Nanobody variants against a Streptomyces flavin reductase like domain-containing protein

Target sequence: MNPPTDPPTDPLGDPPAGQVDPAAFRHVLGHVPTSVCVVTTTTARGPVGVTVGSFTSVSLDPPLVVFYGGLRSASARAIVDAGRFRVNVLAEDQHEVCAAFAGRAADRFGTGTWDLAAPAGPRLDGALAWLECDVEDSYPAGDHLAVVGRVRHPEAADGRRGPLVFQRGRLSRLDPATARHTPTHPFDWWGI

Starting nanobody sequence: QVQLVESGGALVQPGGSLRLSCAASGFILSISSMRWYRQAPGKEREWVAGITSTESDTSYEDSVEGRFTISRDDARNTVYLQMNSLKPEDTAVYYCAALVQLAEFYTRKYWGQGTQVTVSS

Predicted structure:
Amino acid sequence: MNPPTDPPTDPLGDPPAGQVDPAAFRHVLGHVPTSVCVVTTTTARGPVGVTVGSFTSVSLDPPLVVFYGGLRSASARAIVDAGRFRVNVLAEDQHEVCAAFAGRAADRFGTGTWDLAAPAGPRLDGALAWLECDVEDSYPAGDHLAVVGRVRHPEAADGRRGPLVFQRGRLSRLDPATARHTPTHPFDWWGI
Amino acid sequence: QVQLVESGGALVQPGGSLRLSCAASGFILSISSMRWYRQAPGKEREWVAGITSTESDTSYEDSVEGRFTISRDDARNTVYLQMNSLKPEDTAVYYCAALVQLAEFYTRKYWGQGTQVTVSS
């Protein structure tokens, strides 16, 4: 059986080996649910905040967290320069706050109720949890800025509201009636 | 290598004044955010004052605002903390810290060794 004759080379051919199509990348990663947080700080020119879906824990000892902002984000860079920030973990009924900080609204802090004088940065009333942090490190990660914080004061809300969740391009809730216990095995397979 | 060396800690009377210095080497002070922390015996290390990089915005813990002043002299690569109207509650080891820009967008926190301030009669 003779090998087939190669067709002419297409100058608009497939991406080089090792590249990932951005649309396919976003589609697949959209299946991963994320928290929604507003990370805030206070500067001499006023309060600053940015919505992130990238907030997570890093370490218990020392107590570290991380979030990613756009590398060119004025808010993320202001947070690093201020050296302190508050993480506001959005509750399931705070989608309008998310929208205000994800966009370019001129009055971002006009949505929701805020204590603008709170330590480390503005505190969102009714959030699920709050973390006061000092900036420990920042570094570029592709087109994003990684910001590592050392947690000085963590706080959880008293209520039973669930988190605001981002998945498949949509904001959603968890159903608490479907919650299940985690395995009780002593292995640390949670990553903390 | 990045180094921060605090100096100027002393025993002072209540109501007195003291100026702390933090000599920096191994990095460019003018593009770094600088701060002072303090740690009293048996307590966690707490933020006291900060000064941002290029815009030199200053910020203070509520209990020291109006009494303490952070400043920097980029030509001498030195950060200062002027402490006035000192109180016994200000007794602590004072630490200089820097958010050092190691490269564009790459920042890391570094600590000095600390200097003791004691305010007592």

The site combined a target helix around D81, a loop around A44, and strand residues including R84 and D134 to P140. At the start, the nanobody's CDR1 and CDR2 met the helix, CDR2 also reached the loop, and CDR3 ran along the strand. Numbering is sequential along each chain and follows no antibody scheme, and every edit was to the nanobody. All structures and effects on binding described here were computed, and none was measured experimentally.

1. E55D with F105G came out ahead of the start in the prediction and became the working design. The shorter D55 kept the salt bridge to target R45. F105 had rested against target L71, R77 and P140, whereas G105 hydrogen-bonded through its backbone to target S138 and Y139. Glycine's flexibility may have let CDR3 pair more closely with the strand, although neither edit was tested alone.

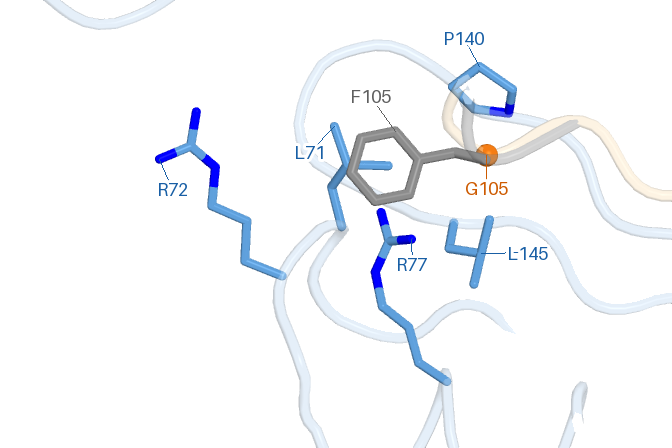
F105G near target L71, R77 and P140, with the old side chain in gray, the new residue in orange and target residues in blue. In every panel, a dashed line is a polar contact in that particular model; only those that persist from model to model count as bonds in the text.

2. G105Q with R108T fell far behind the working design in the prediction, and the nanobody could not be placed reliably. R108 had only grazed target E136 and D137, so disturbed backbone bonding at G105 seemed the likelier cause.

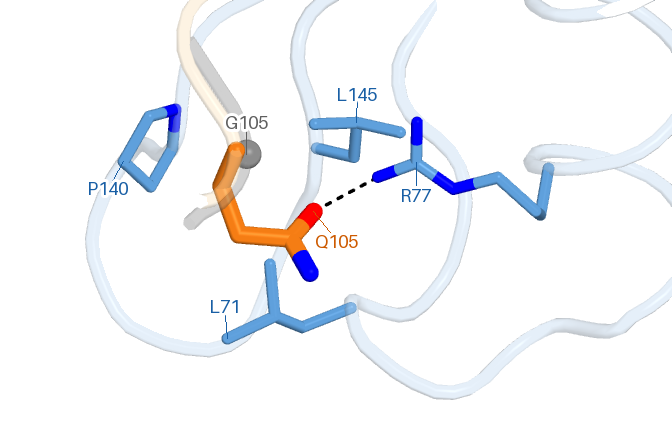
G105Q beside target L71, R77 and P140.

3. G105D alone came out behind in the prediction. Its binding position was uncertain, leaving no new contacts to interpret. An aspartate side chain may have hindered the backbone shape that let glycine reach target S138 and Y139.

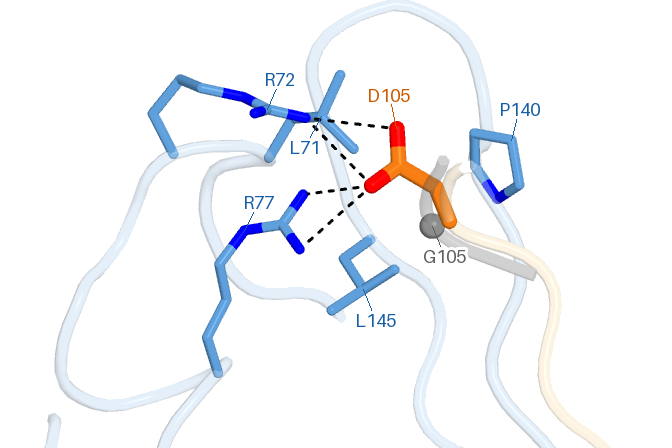
G105D among target L71, R72, R77 and P140.

4. T52H with T107Y was predicted to trail far behind, with no dependable model of the complex. T52 had lain against target D81, while T107 had touched target V80 and bonded to S138 through backbone and side chain. Either ring may have been too bulky for a threonine's place.

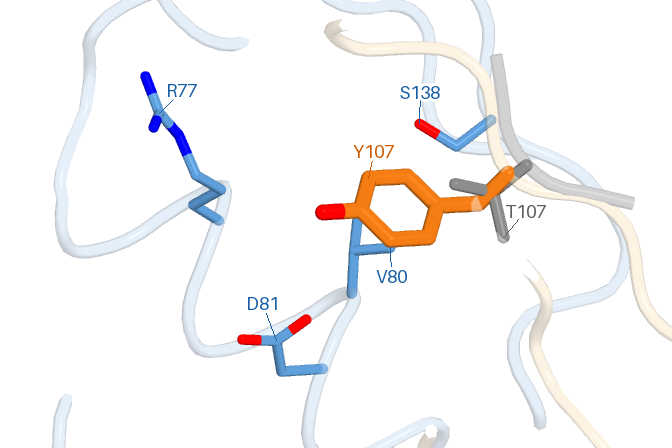
T107Y with target R77, V80, D81 and S138.

5. T107D came out behind in the prediction. D107 retained the contacts with target V80 and S138 and added a salt bridge to R77, while nanobody L99 gained contact with target V80 and K109 with target D134. However, nanobody S33 and S53 lost backbone-mediated bonds with target D81, and Y37 lost its packing against target D134. The new charge pair may have shifted the nanobody at the expense of its fit elsewhere.

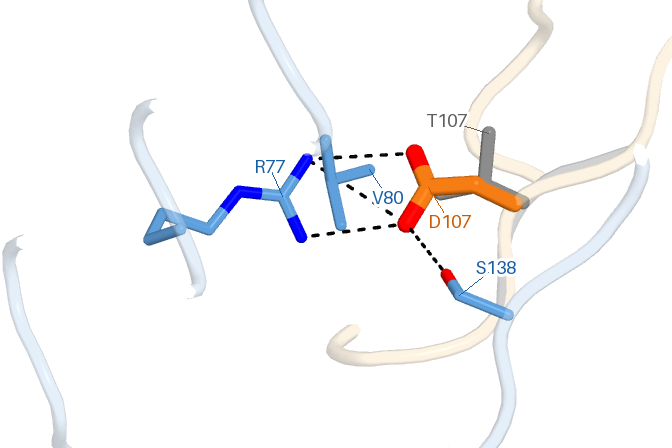
T107D next to target R77, V80 and S138.

6. D55E with G105D landed far behind in the prediction. No trustworthy arrangement showed whether E55 kept the salt bridge to target R45. The setback exceeded that of G105D alone, suggesting that the shorter acid suited position 55 better, at least in this combination.

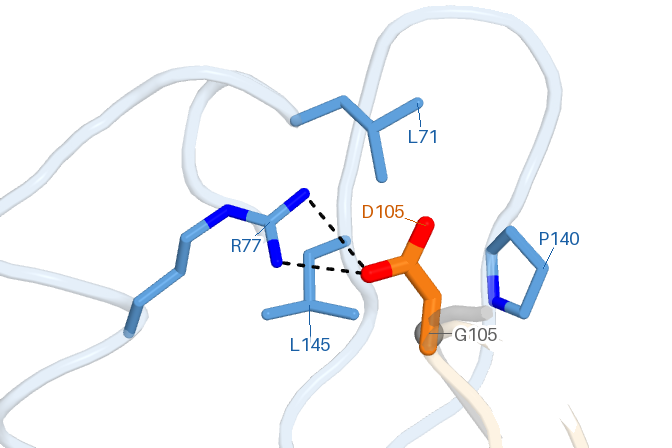
G105D near target L71, R77, P140 and L145.

7. L99M with G105I also finished far behind in the prediction, its placement unresolved. L99 had made nonpolar contact with target V135. Methionine may have fitted there less well, or branched isoleucine may have restricted the backbone at position 105.

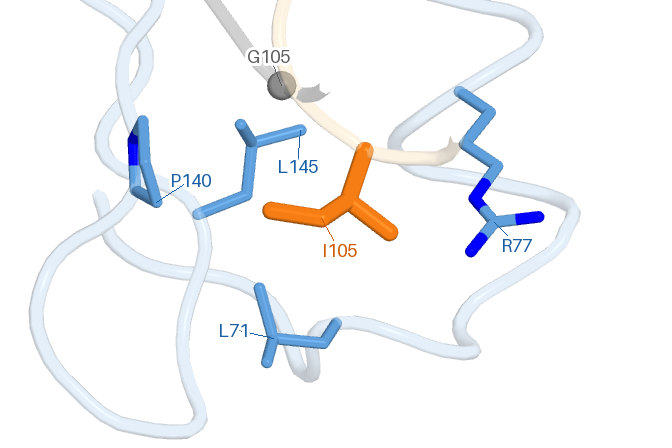
G105I alongside target L71, R77 and P140.

8. E104Y by itself put the candidate far behind in the prediction. E104 had formed a salt bridge with target R77, which neutral tyrosine could not replace. That loss was a plausible cause, though the new complex was too uncertain to confirm it.

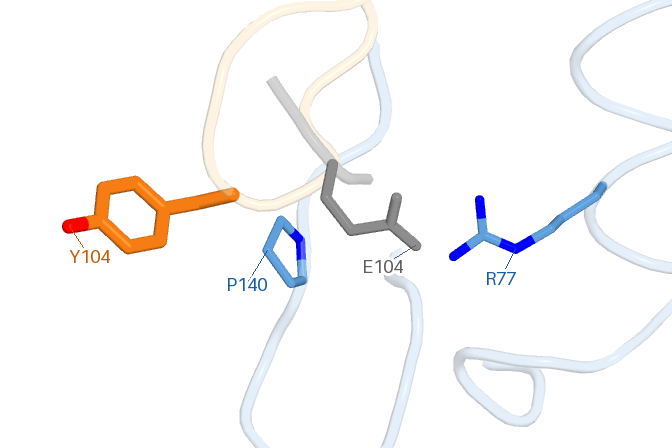
E104Y near target R77 and P140, with the variant laid onto the earlier design's pose.

9. D57I with R108Y came out far behind in the prediction and gave no reliable contacts. D57 had touched target T43 and A44 and hydrogen-bonded to the A44 backbone. Isoleucine's side chain could not make that bond, and tyrosine removed a positive charge near target E136 and D137, so either edit could have been responsible.

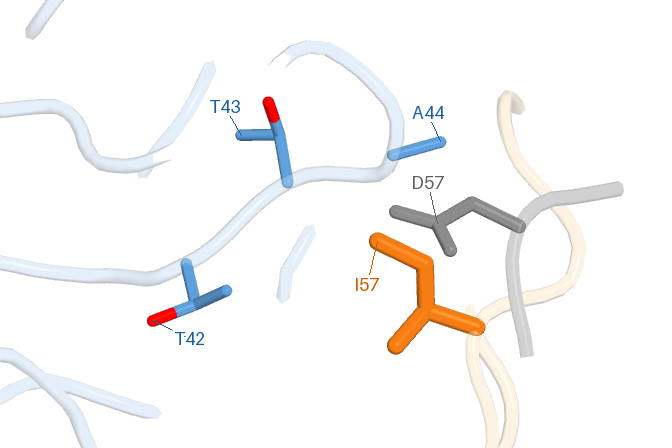
D57I facing target T42, T43 and A44.

10. For G105D with T107Y, the prediction put the candidate far behind, without a settled position on the target. Both original residues had bonded to target S138. The larger setback than with G105D alone suggested that tyrosine at 107 carried a cost of its own.

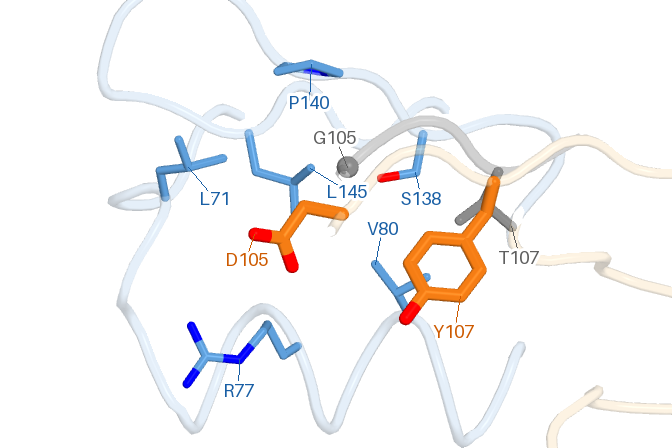
G105D and T107Y with target R77, V80, S138 and P140.

11. S33N with T107S ended far behind in the prediction, and its geometry was uncertain. S33 had hydrogen-bonded to target D81, where asparagine may have been too long. Serine at 107 kept a hydroxyl but lacked the methyl group that may have supported contact with target V80. The two effects could not be separated.

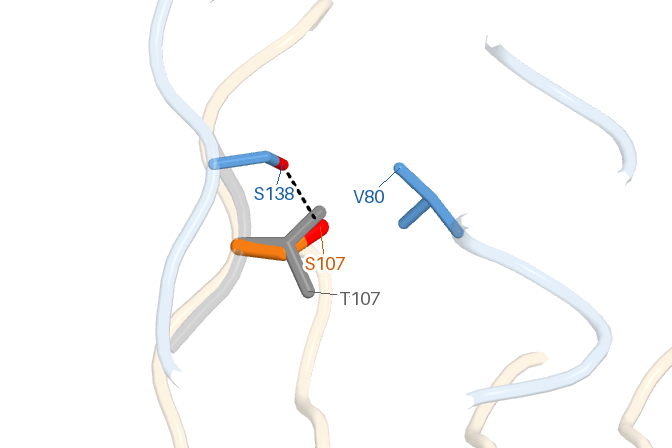
T107S beside target V80 and S138.

12. S56D with G105D dropped far behind in the prediction, further than G105D alone, and could not be placed with confidence. S56 had made no lasting contact with the target, so the contacts did not explain the extra loss.

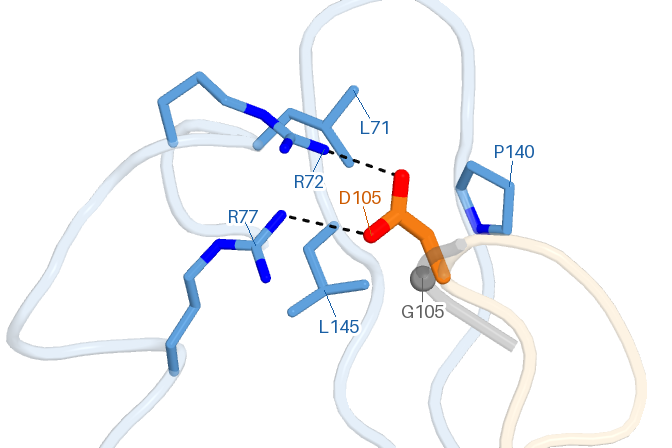
G105D with neighboring target L71, R72, R77 and P140.

13. R35W with D57L was predicted to lag far behind, with no clear binding arrangement. R35 had bonded to the backbone of target A82 and rested against G83, while D57 had bonded to target A44. Tryptophan's bulk or the loss of these polar contacts may have mattered.

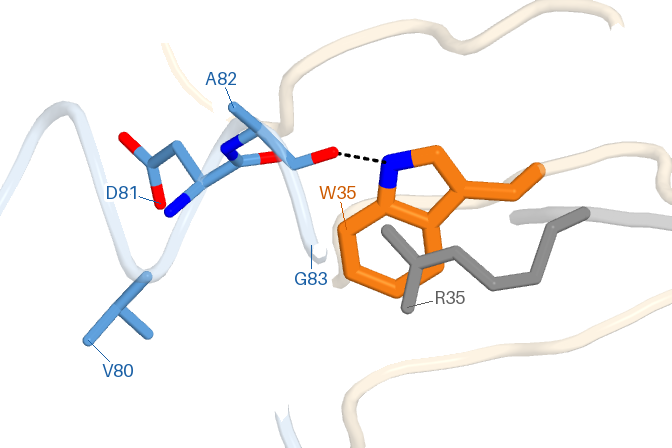
R35W near target V80, D81, A82 and G83.

14. Y106W came out about level with the working design in the prediction and was not kept. Tryptophan lay against target Y139 and P140 just as tyrosine had, and nanobody T107 gained a bond to the backbone of target S138. Either aromatic side chain appeared to serve.

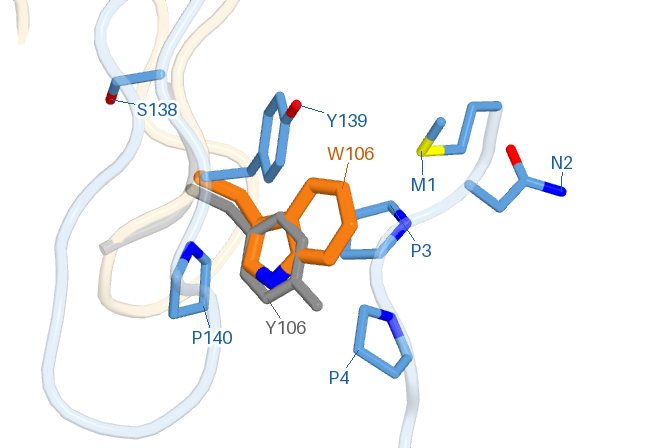
Y106W with target S138, Y139, P140 and M1 to P4.

15. T54E with D57F came out far ahead in the prediction and became the working design. T54 had lacked a stable contact, whereas E54 bonded through its backbone to target D81. F57 gave up the bond to target A44 but spread across T42, T43 and A44, and nanobody S33 gained packing against target D81. Broader coverage by the ring, the new backbone bond, or both may have helped. The earlier isoleucine and leucine at 57 had also come with other edits, so a preference for an aromatic remained tentative.

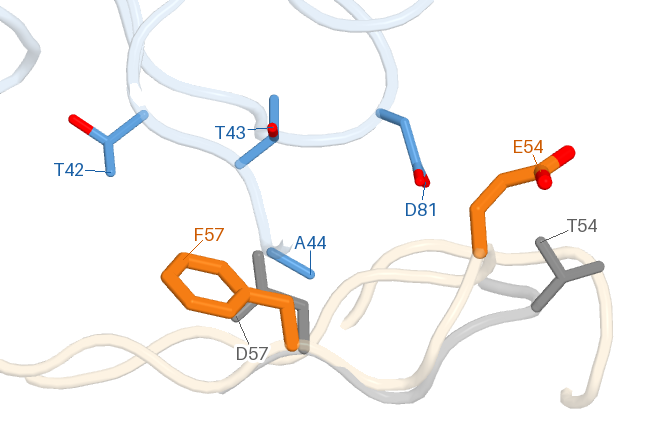
D57F and T54E with target T42, T43, A44 and D81.

16. R35H moved ahead in the prediction and was carried into the working design. R35 had bonded to the backbone of target A82 and G83, which H35 only brushed. Nanobody S33 also lost its packing against target D81, and R108 and K109 lost salt bridges to target D137 and E136, respectively. These contact changes did not explain the gain.

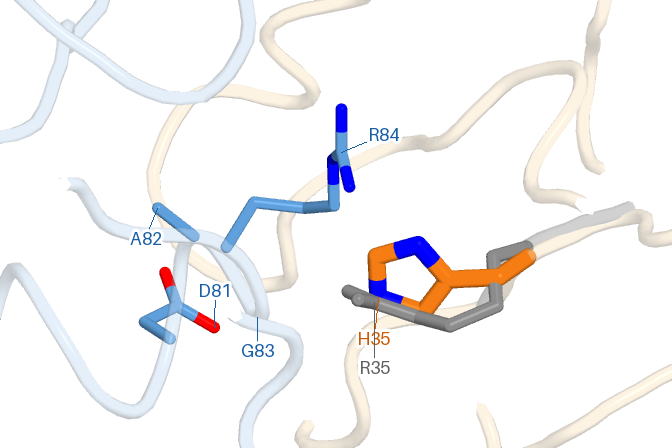
R35H beside target D81, A82, G83 and R84.

17. T52K with D55I fell far behind in the prediction. K52 scarcely met target D81, against which T52 had packed, and I55 lost the faint contact D55 had with target A44 and R45. Nanobody R108 regained its salt bridge to target D137, but S53 and E54 lost their hydrogen bonds to target D81. Together, the edits probably displaced CDR2 from the helix.

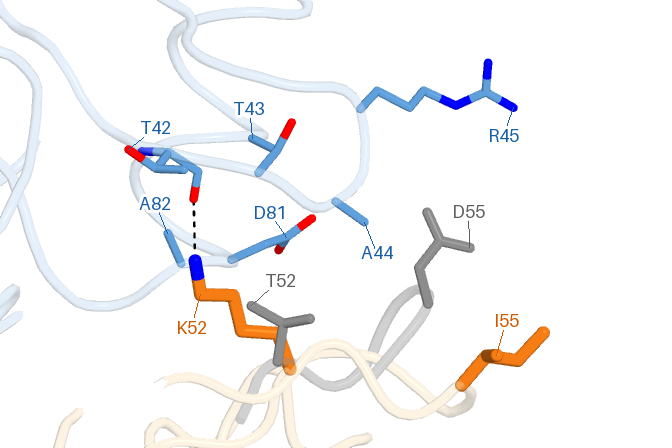
T52K and D55I near target A44, R45, D81 and A82.

The best design overall was candidate 16, carrying R35H, T54E, E55D, D57F and F105G. It came out far ahead of the start in the prediction, with a confidently modeled interface.

Final sequence: QVQLVESGGALVQPGGSLRLSCAASGFILSISSMHWYRQAPGKEREWVAGITSEDSFTSYEDSVEGRFTISRDDARNTVYLQMNSLKPEDTAVYYCAALVQLAEGYTRKYWGQGTQVTVSS

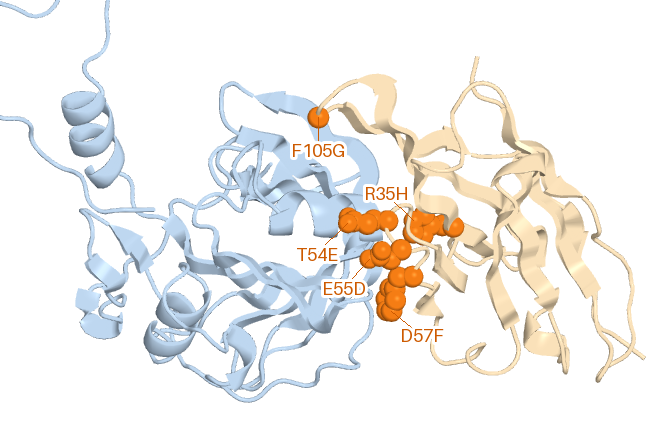
The whole final complex, with the target in pale blue, the nanobody in pale orange and side chains that differ from the start as orange spheres.

Against this target, the predictions favored a CDR3 that paired with the strand from E136 to Y139 through the backbones of nanobody G105, T107 and K109. That pairing went with glycine at 105, an aromatic at 106, threonine at 107, and glutamate over tyrosine at 104. Around target D81, they favored small hydroxyl-bearing residues at nanobody positions 33, 52 and 53, with a backbone bond from E54 despite its nearby like charge. Nanobody F57 covered target T42 to A44, L99 met target G83 and V135, and the unedited framework residues Y37 and W47 met target D134 and R84. Histidine was preferred to arginine at 35.

The predictions argued against aspartate at 105 or 107 and, less certainly because those edits came in pairs, against larger side chains at 33, 52, 105 and 107. Preserving the strand pairing and the hydrogen bonds around target D81 appeared to matter more than adding salt bridges.